Target, a DUF4488 domain-containing protein from Cytophagales: MKKTLFIICISLLSTAISYGQGQNDFSGSWMYSVTDTPYGNFYGTIILNKSGETYNGKVVNKAGKQYTLDVLRVKGNRLVFSSNVEETNSIFNCSFKGDSVLATIEVKGDKFLYKLKGKKVSGK

Starting nanobody (VHH): DVQLVESGGGLVQAGGSLRLSCAASGFTFSDHRMYWGRQAPGKGREWVSGIAPKSGRTAYASSVKGRFTISRDNAKNTLYLQMNNLKPEDTALYYCVKPRGDFGVWGPLSPEDYYWGQGTQVTVSS

The site comprised the target's Asp36–Tyr43 stretch, running from a loop into a strand, along with Lys62, Glu86, Thr88 and residues between Val107 and Tyr114. Nanobody residues were numbered sequentially, without an antibody scheme. All structures and binding effects were computed, not measured. Each candidate was compared with the parent sequence, the best design up to that point.

## Candidate 1: position 104

The first replacement was Gly104 to Met in CDR3. The starting nanobody had no reliable docked position, so its contacts were unknown. The candidate was predicted to bind about as well and was equally hard to place. The parent sequence was retained.

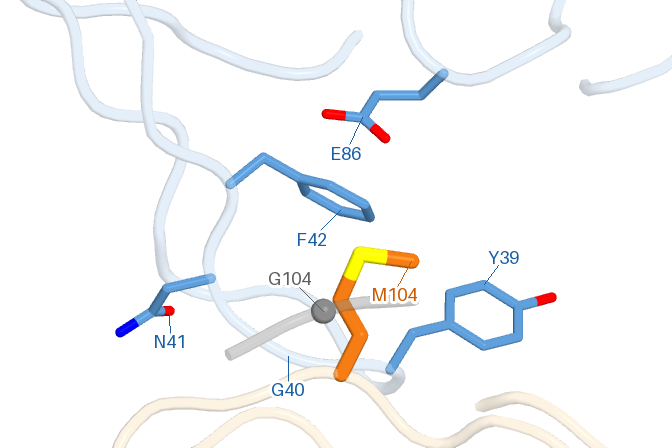
Gly104 to Met near target Tyr39, Asn41 and Phe42, with the old side chain gray, the new one orange and target residues blue. Only one of the repeated predictions is pictured each time, with dashes for its possible hydrogen bonds; the text goes by what most predictions agree on, which may be fewer bonds.

## Candidate 2: position 54

In CDR2, Lys54 to Leu exchanged a positive charge, with no known partner, for a hydrophobic group. This candidate was predicted to bind worse. Its placement remained too uncertain to suggest why.

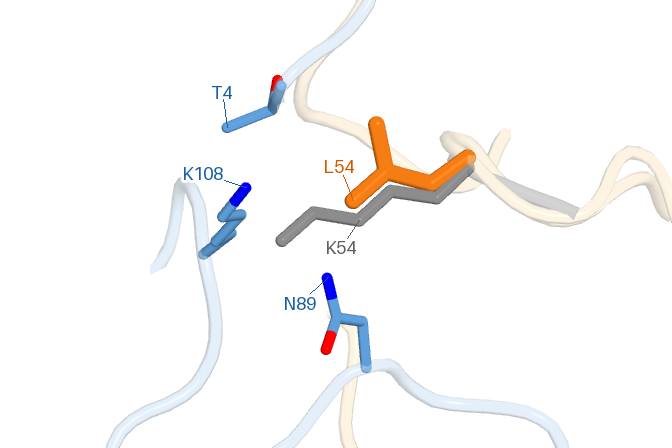
Lys54 to Leu near target Thr4, Asn89 and Lys108, with the old binder laid onto the new pose.

## Candidate 3: positions 53 and 104

Pro53 to Arg in CDR2 was combined with Gly104 to Trp, again at positions without assignable contacts. Predicted binding was essentially unchanged. The larger side chains produced no convincing complex, and neither was kept.

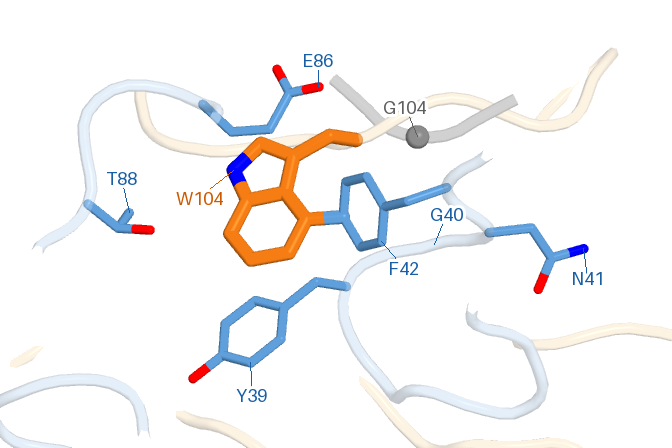
Gly104 to Trp near target Tyr39, Asn41 and Phe42.

## Candidate 4: position 59

Ala59 to Trp enlarged a CDR2 residue whose contacts were still undefined. The nanobody was predicted to bind worse, and no dependable structure was available to explain it.

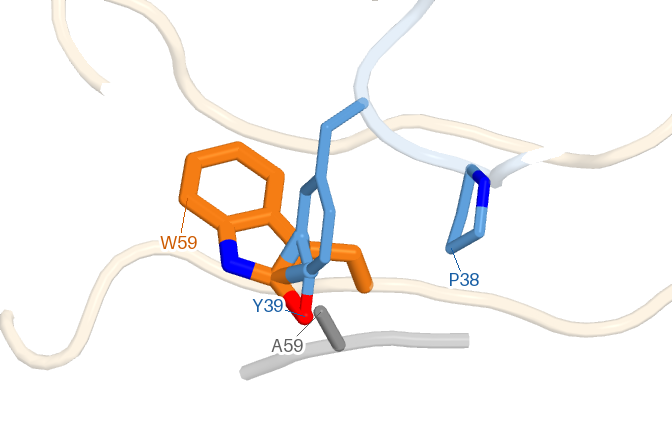
Ala59 to Trp near target Pro38 and Tyr39.

## Candidate 5: position 57

Arg57 to Lys preserved the charge of another CDR2 residue with no established partner. The candidate was predicted to bind far better and became the parent sequence. A defined complex emerged, in which Lys57 lay against target Phe112 and Tyr114 and hydrogen-bonded to the Leu113 backbone. Lysine's slender chain probably fitted along these rings better than arginine's broad guanidinium group.

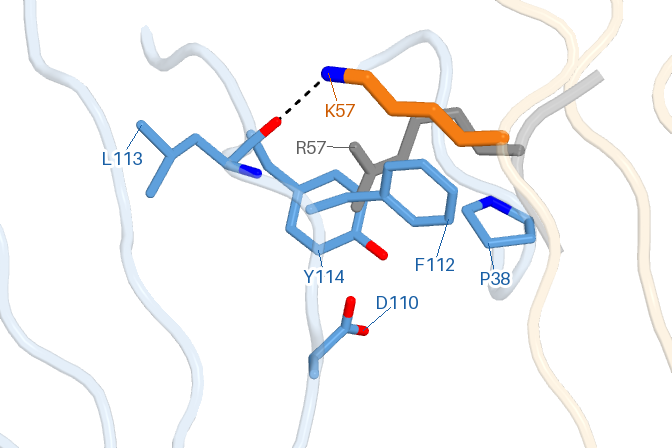
Arg57 to Lys beside target Phe112, Leu113 and Tyr114.

## Candidate 6: positions 33 and 108

Arg33 to Asn in CDR1 accompanied Pro108 to Ser in CDR3. Arg33 had rested on target Pro38 and Gly40, while Pro108 had no persistent contact. Together they were predicted to improve binding, and both were carried forward.

Asn33 hydrogen-bonded to the target's Thr37 backbone and still touched Gly40, whereas Ser108 made no lasting contact. Binder Ala52 lost its packing on Pro38, and Asp102 its packing on Asn41. A short amide may have suited the loop's backbone, but the two replacements were not separated.

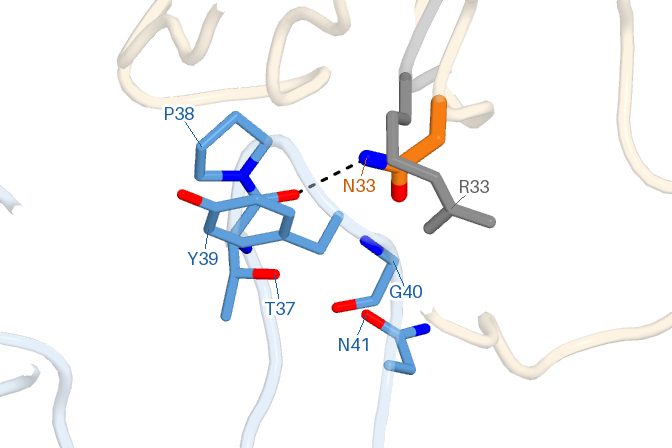
Arg33 to Asn beside target Thr37, Pro38 and Gly40.

## Candidate 7: position 52

Ala52 to Gly removed a CDR2 methyl group that sat against target Asp36 and Thr37. The candidate was predicted to bind worse. Glycine only grazed these residues and Pro38, suggesting that the methyl had filled a small space.

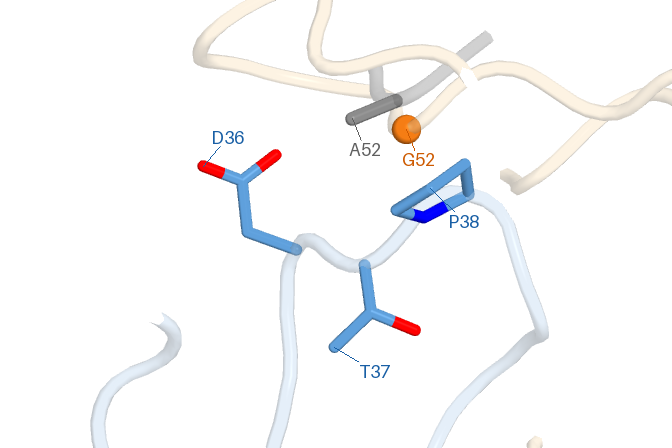
Ala52 to Gly beside target Asp36, Thr37 and Pro38.

## Candidate 8: position 52

Ala52 to His placed a ring against the same two target residues. Binding was predicted to be worse than for the parent sequence.

His52 kept the packing and hydrogen-bonded to the target's Thr35 backbone. Binder Asn33 gained a bond to the Pro38 backbone, and Lys57 a salt bridge with Asp36. However, binder Lys54 and Ser55 both lost their backbone hydrogen bonds to Asp36. The ring probably displaced CDR2 from an arrangement worth more than the new contacts.

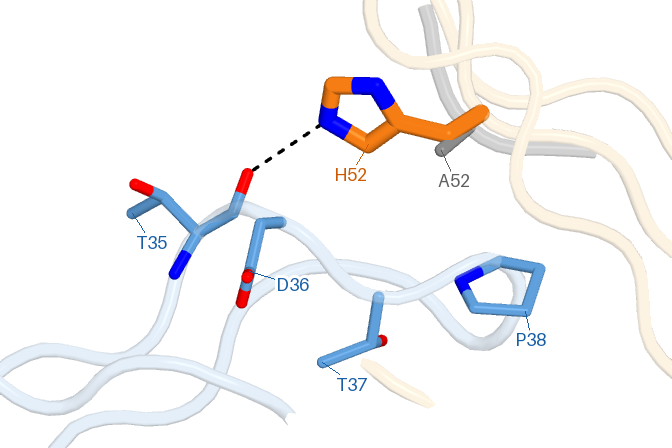
Ala52 to His beside target Thr35, Asp36 and Thr37.

## Candidate 9: position 110

Ser110 to Lys added a charge at a CDR3 position that did not consistently touch the target. This candidate was predicted to bind better and became the parent sequence. Lys110 had no regular partner either, so the contacts left the gain unexplained.

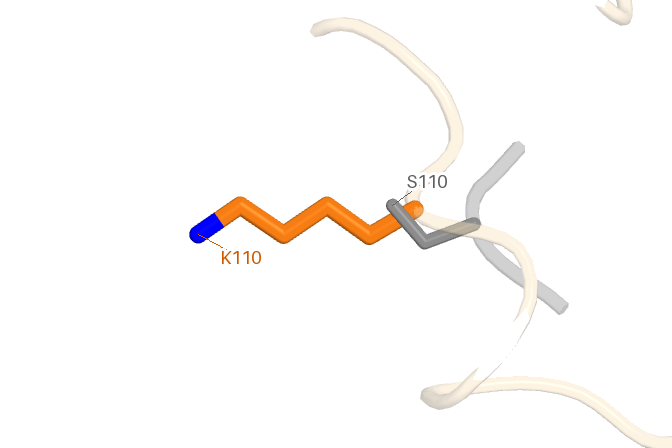
Ser110 to Lys, with no target residue close enough to be drawn.

## Candidate 10: positions 35 and 55

Tyr35 to Pro in CDR1 was paired with Ser55 to Asn in CDR2. Tyr35 had packed against target Tyr39 and hydrogen-bonded to its backbone, while Ser55 bonded to Asp36 through both backbone and side chain. The pair was predicted to bind worse.

Asn55 extended the contacts with Asp36, and binder Ala52 and Pro53 gained packing on the same loop. Pro35, however, lost touch with the target, and Lys57 left target Tyr114. Losing the binder's tyrosine was the likelier cause, though it was not tested alone.

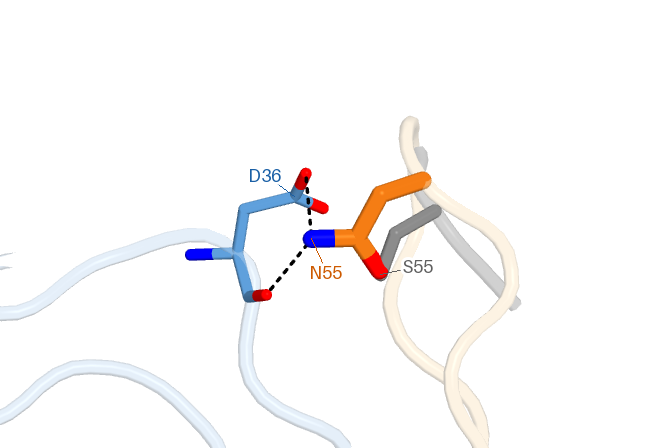
Ser55 to Asn beside target Asp36.

## Candidate 11: position 59

Ala59, which nestled against target Pro38 and Tyr39, was changed to His. The result was predicted to bind worse. His59 kept both contacts and hydrogen-bonded to the Pro38 backbone, but framework Trp47 lost its packing on Tyr39. Taken with the earlier tryptophan, this suggested little room for a ring.

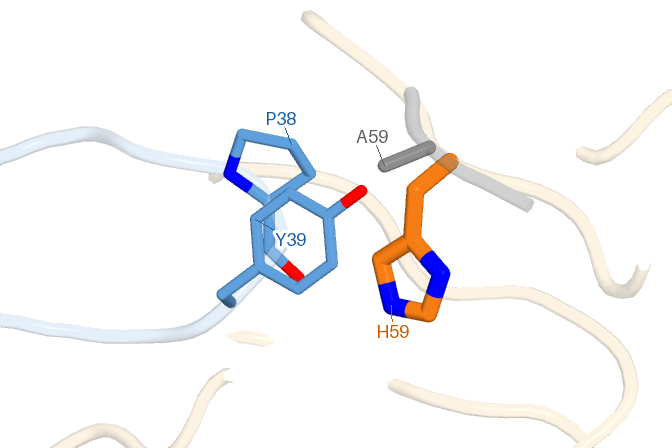
Ala59 to His beside target Pro38 and Tyr39.

## Candidate 12: positions 53 and 103

Pro53 to Glu and Phe103 to Ala altered two peripheral residues. Pro53 had brushed target Asp36, and Phe103, in CDR3, had skimmed Tyr39, Gly40 and Asn41. The candidate was predicted to bind worse.

Glu53 brought a negative charge against Asp36, and Ala103 only grazed Gly40. Binder Asp102 and Gly104 lost their hydrogen bonds to target Asn41, although Asn33 gained one. Charge repulsion, a loosened CDR3 or both could have been responsible.

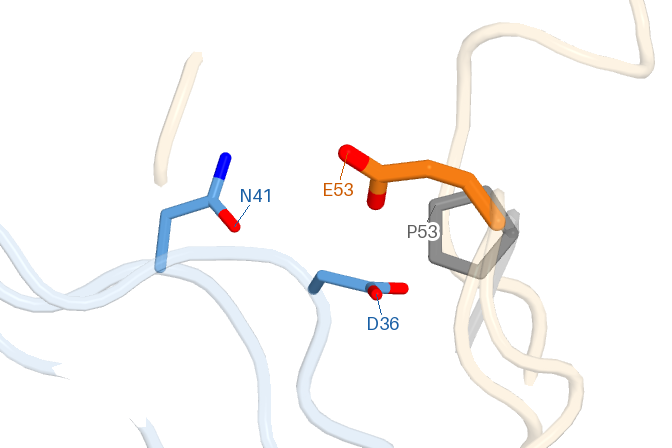
Pro53 to Glu near target Asp36 and Asn41.

## Candidate 13: positions 102 and 106

Asp102 to Gly and Trp106 to Pro both lay in CDR3. Asp102 had packed and hydrogen-bonded against target Asn41 and Tyr43, and Trp106 had contacted Tyr39, Phe42, Glu86 and Thr88. This combination was predicted to bind worse.

Both new residues made only marginal contact, and binder Val105 lost its backbone bond to Tyr39. Removing polar anchors and a broad aromatic surface probably loosened the loop, in unknown proportions.

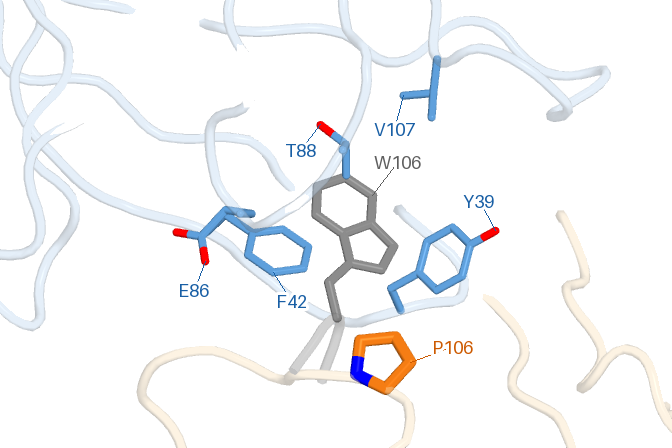
Trp106 to Pro near target Tyr39, Phe42, Glu86 and Thr88.

## Candidate 14: positions 52 and 54

Ala52 to Tyr was combined with Lys54 to Asp. Ala52 had touched target Asp36 and Thr37, while Lys54 lay against Asp36 and bonded to it through its backbone. The candidate was predicted to bind far worse and could no longer be placed reliably. Crowding by tyrosine and repulsion between the aspartates were both plausible.

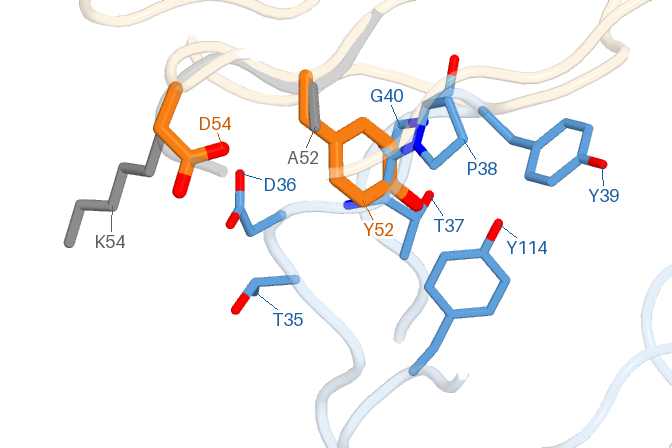
Ala52 to Tyr and Lys54 to Asp, laid onto the earlier design's pose near target Asp36, Thr37 and Pro38.

## Candidate 15: position 52

Ala52 to Arg offered a positive charge where alanine had met target Asp36 and Thr37. Binding was predicted to be far worse, and no credible complex formed. As with the other large residues here, bulk probably outweighed any favorable chemistry.

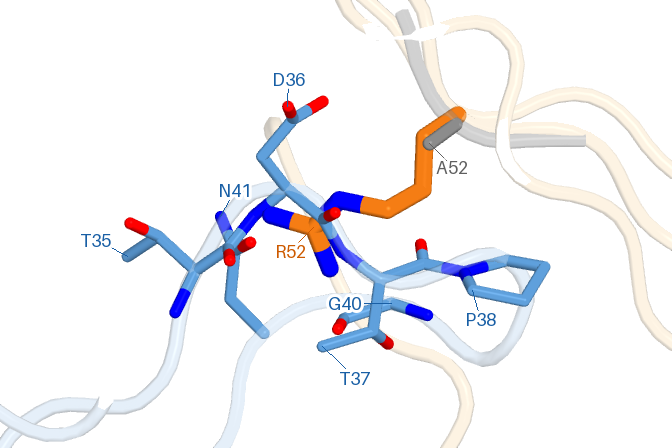
Ala52 to Arg, laid onto the earlier design's pose near target Asp36, Thr37 and Pro38.

## Candidate 16: position 50

Gly50 to Tyr added a ring where CDR2 had lightly touched target Pro38. This nanobody was predicted to bind far worse and lost its defined placement. Glycine had probably left space that the target loop needed.

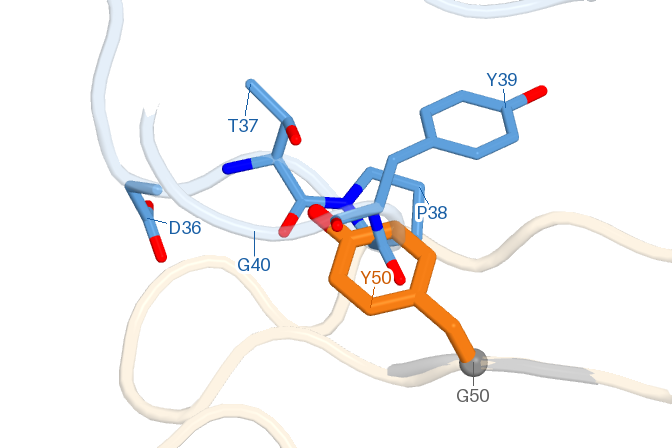
Gly50 to Tyr, laid onto the earlier design's pose near target Thr37, Pro38 and Tyr39.

## Candidate 17: position 102

Asp102 to Gly was made alone, removing the side chain that bonded to target Asn41 and Tyr43. The candidate was predicted to bind worse. Gly102 scarcely reached Asn41, Phe42 and Tyr43, and new packing of binder Phe103 on target Lys62 did not compensate. The aspartate thus appeared to matter in its own right.

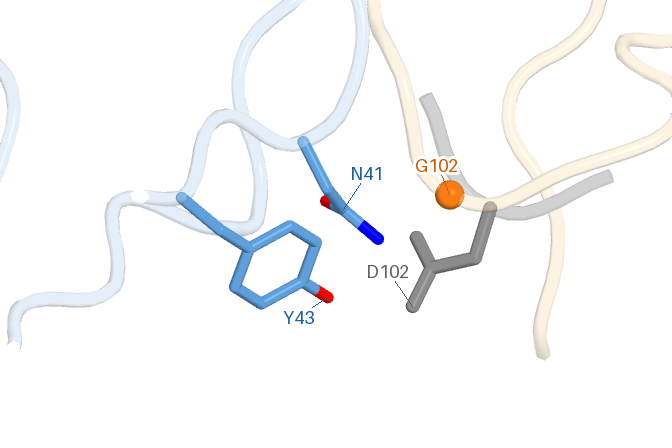
Asp102 to Gly beside target Asn41 and Tyr43.

## Candidate 18: position 57

Lys57 to Arg restored the starting residue where lysine had contacted target Phe112, Tyr114 and the Leu113 backbone. The reversal was predicted to bind worse. Arg57 retained only the Phe112 contact, supporting the inference that shape mattered here as well as charge.

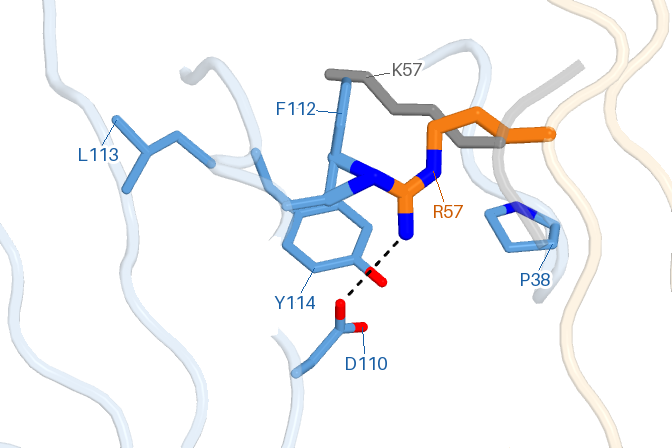
Lys57 to Arg beside target Phe112, Leu113 and Tyr114.

## Final design and target preferences

The best design overall was candidate 9: DVQLVESGGGLVQAGGSLRLSCAASGFTFSDHNMYWGRQAPGKGREWVSGIAPKSGKTAYASSVKGRFTISRDNAKNTLYLQMNNLKPEDTALYYCVKPRGDFGVWGSLKPEDYYWGQGTQVTVSS

It carried Arg33 to Asn, Arg57 to Lys, Pro108 to Ser and Ser110 to Lys. It was predicted to bind far better than the starting nanobody, with moderate confidence in the interface.

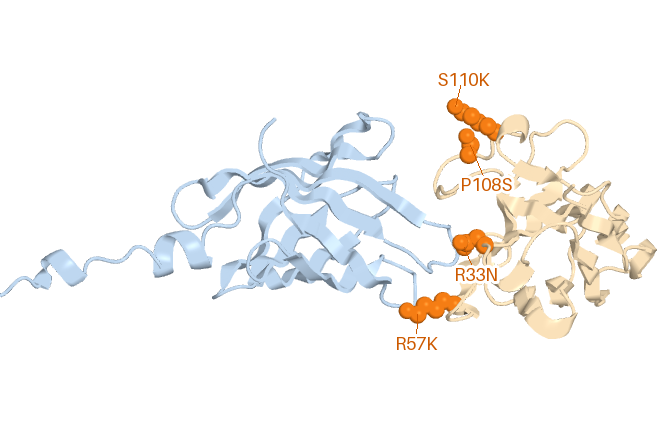
The final complex, with the target pale blue, the binder pale orange and side chains differing from the start as orange spheres.

The predictions favored a close fit around the target's Asp36–Gly40 loop. The binder's Lys54 and Ser55 backbones held Asp36, Asn33 bonded to the Thr37 backbone, and Tyr35, Trp47, Val105 and Trp106 surrounded Tyr39. On one flank, lysine at binder position 57 was preferred to arginine against target Phe112–Tyr114, and framework Lys65 bonded to the Gly109 backbone. On the other, target Asn41 and Tyr43 favored a hydrogen-bonding side chain, supplied by Asp102, while Gly104 paired with the Asn41 backbone. Ser108 and Lys110 made no steady contact.

Small residues were favored at binder positions 50, 52 and 59, with alanine preferable to glycine at 52. The predictions argued against bulk at these positions, even when it added hydrogen bonds. Less firmly, because the evidence came from paired replacements, they also disfavored acidic residues facing target Asp36 and the loss of aromatic side chains around Tyr39.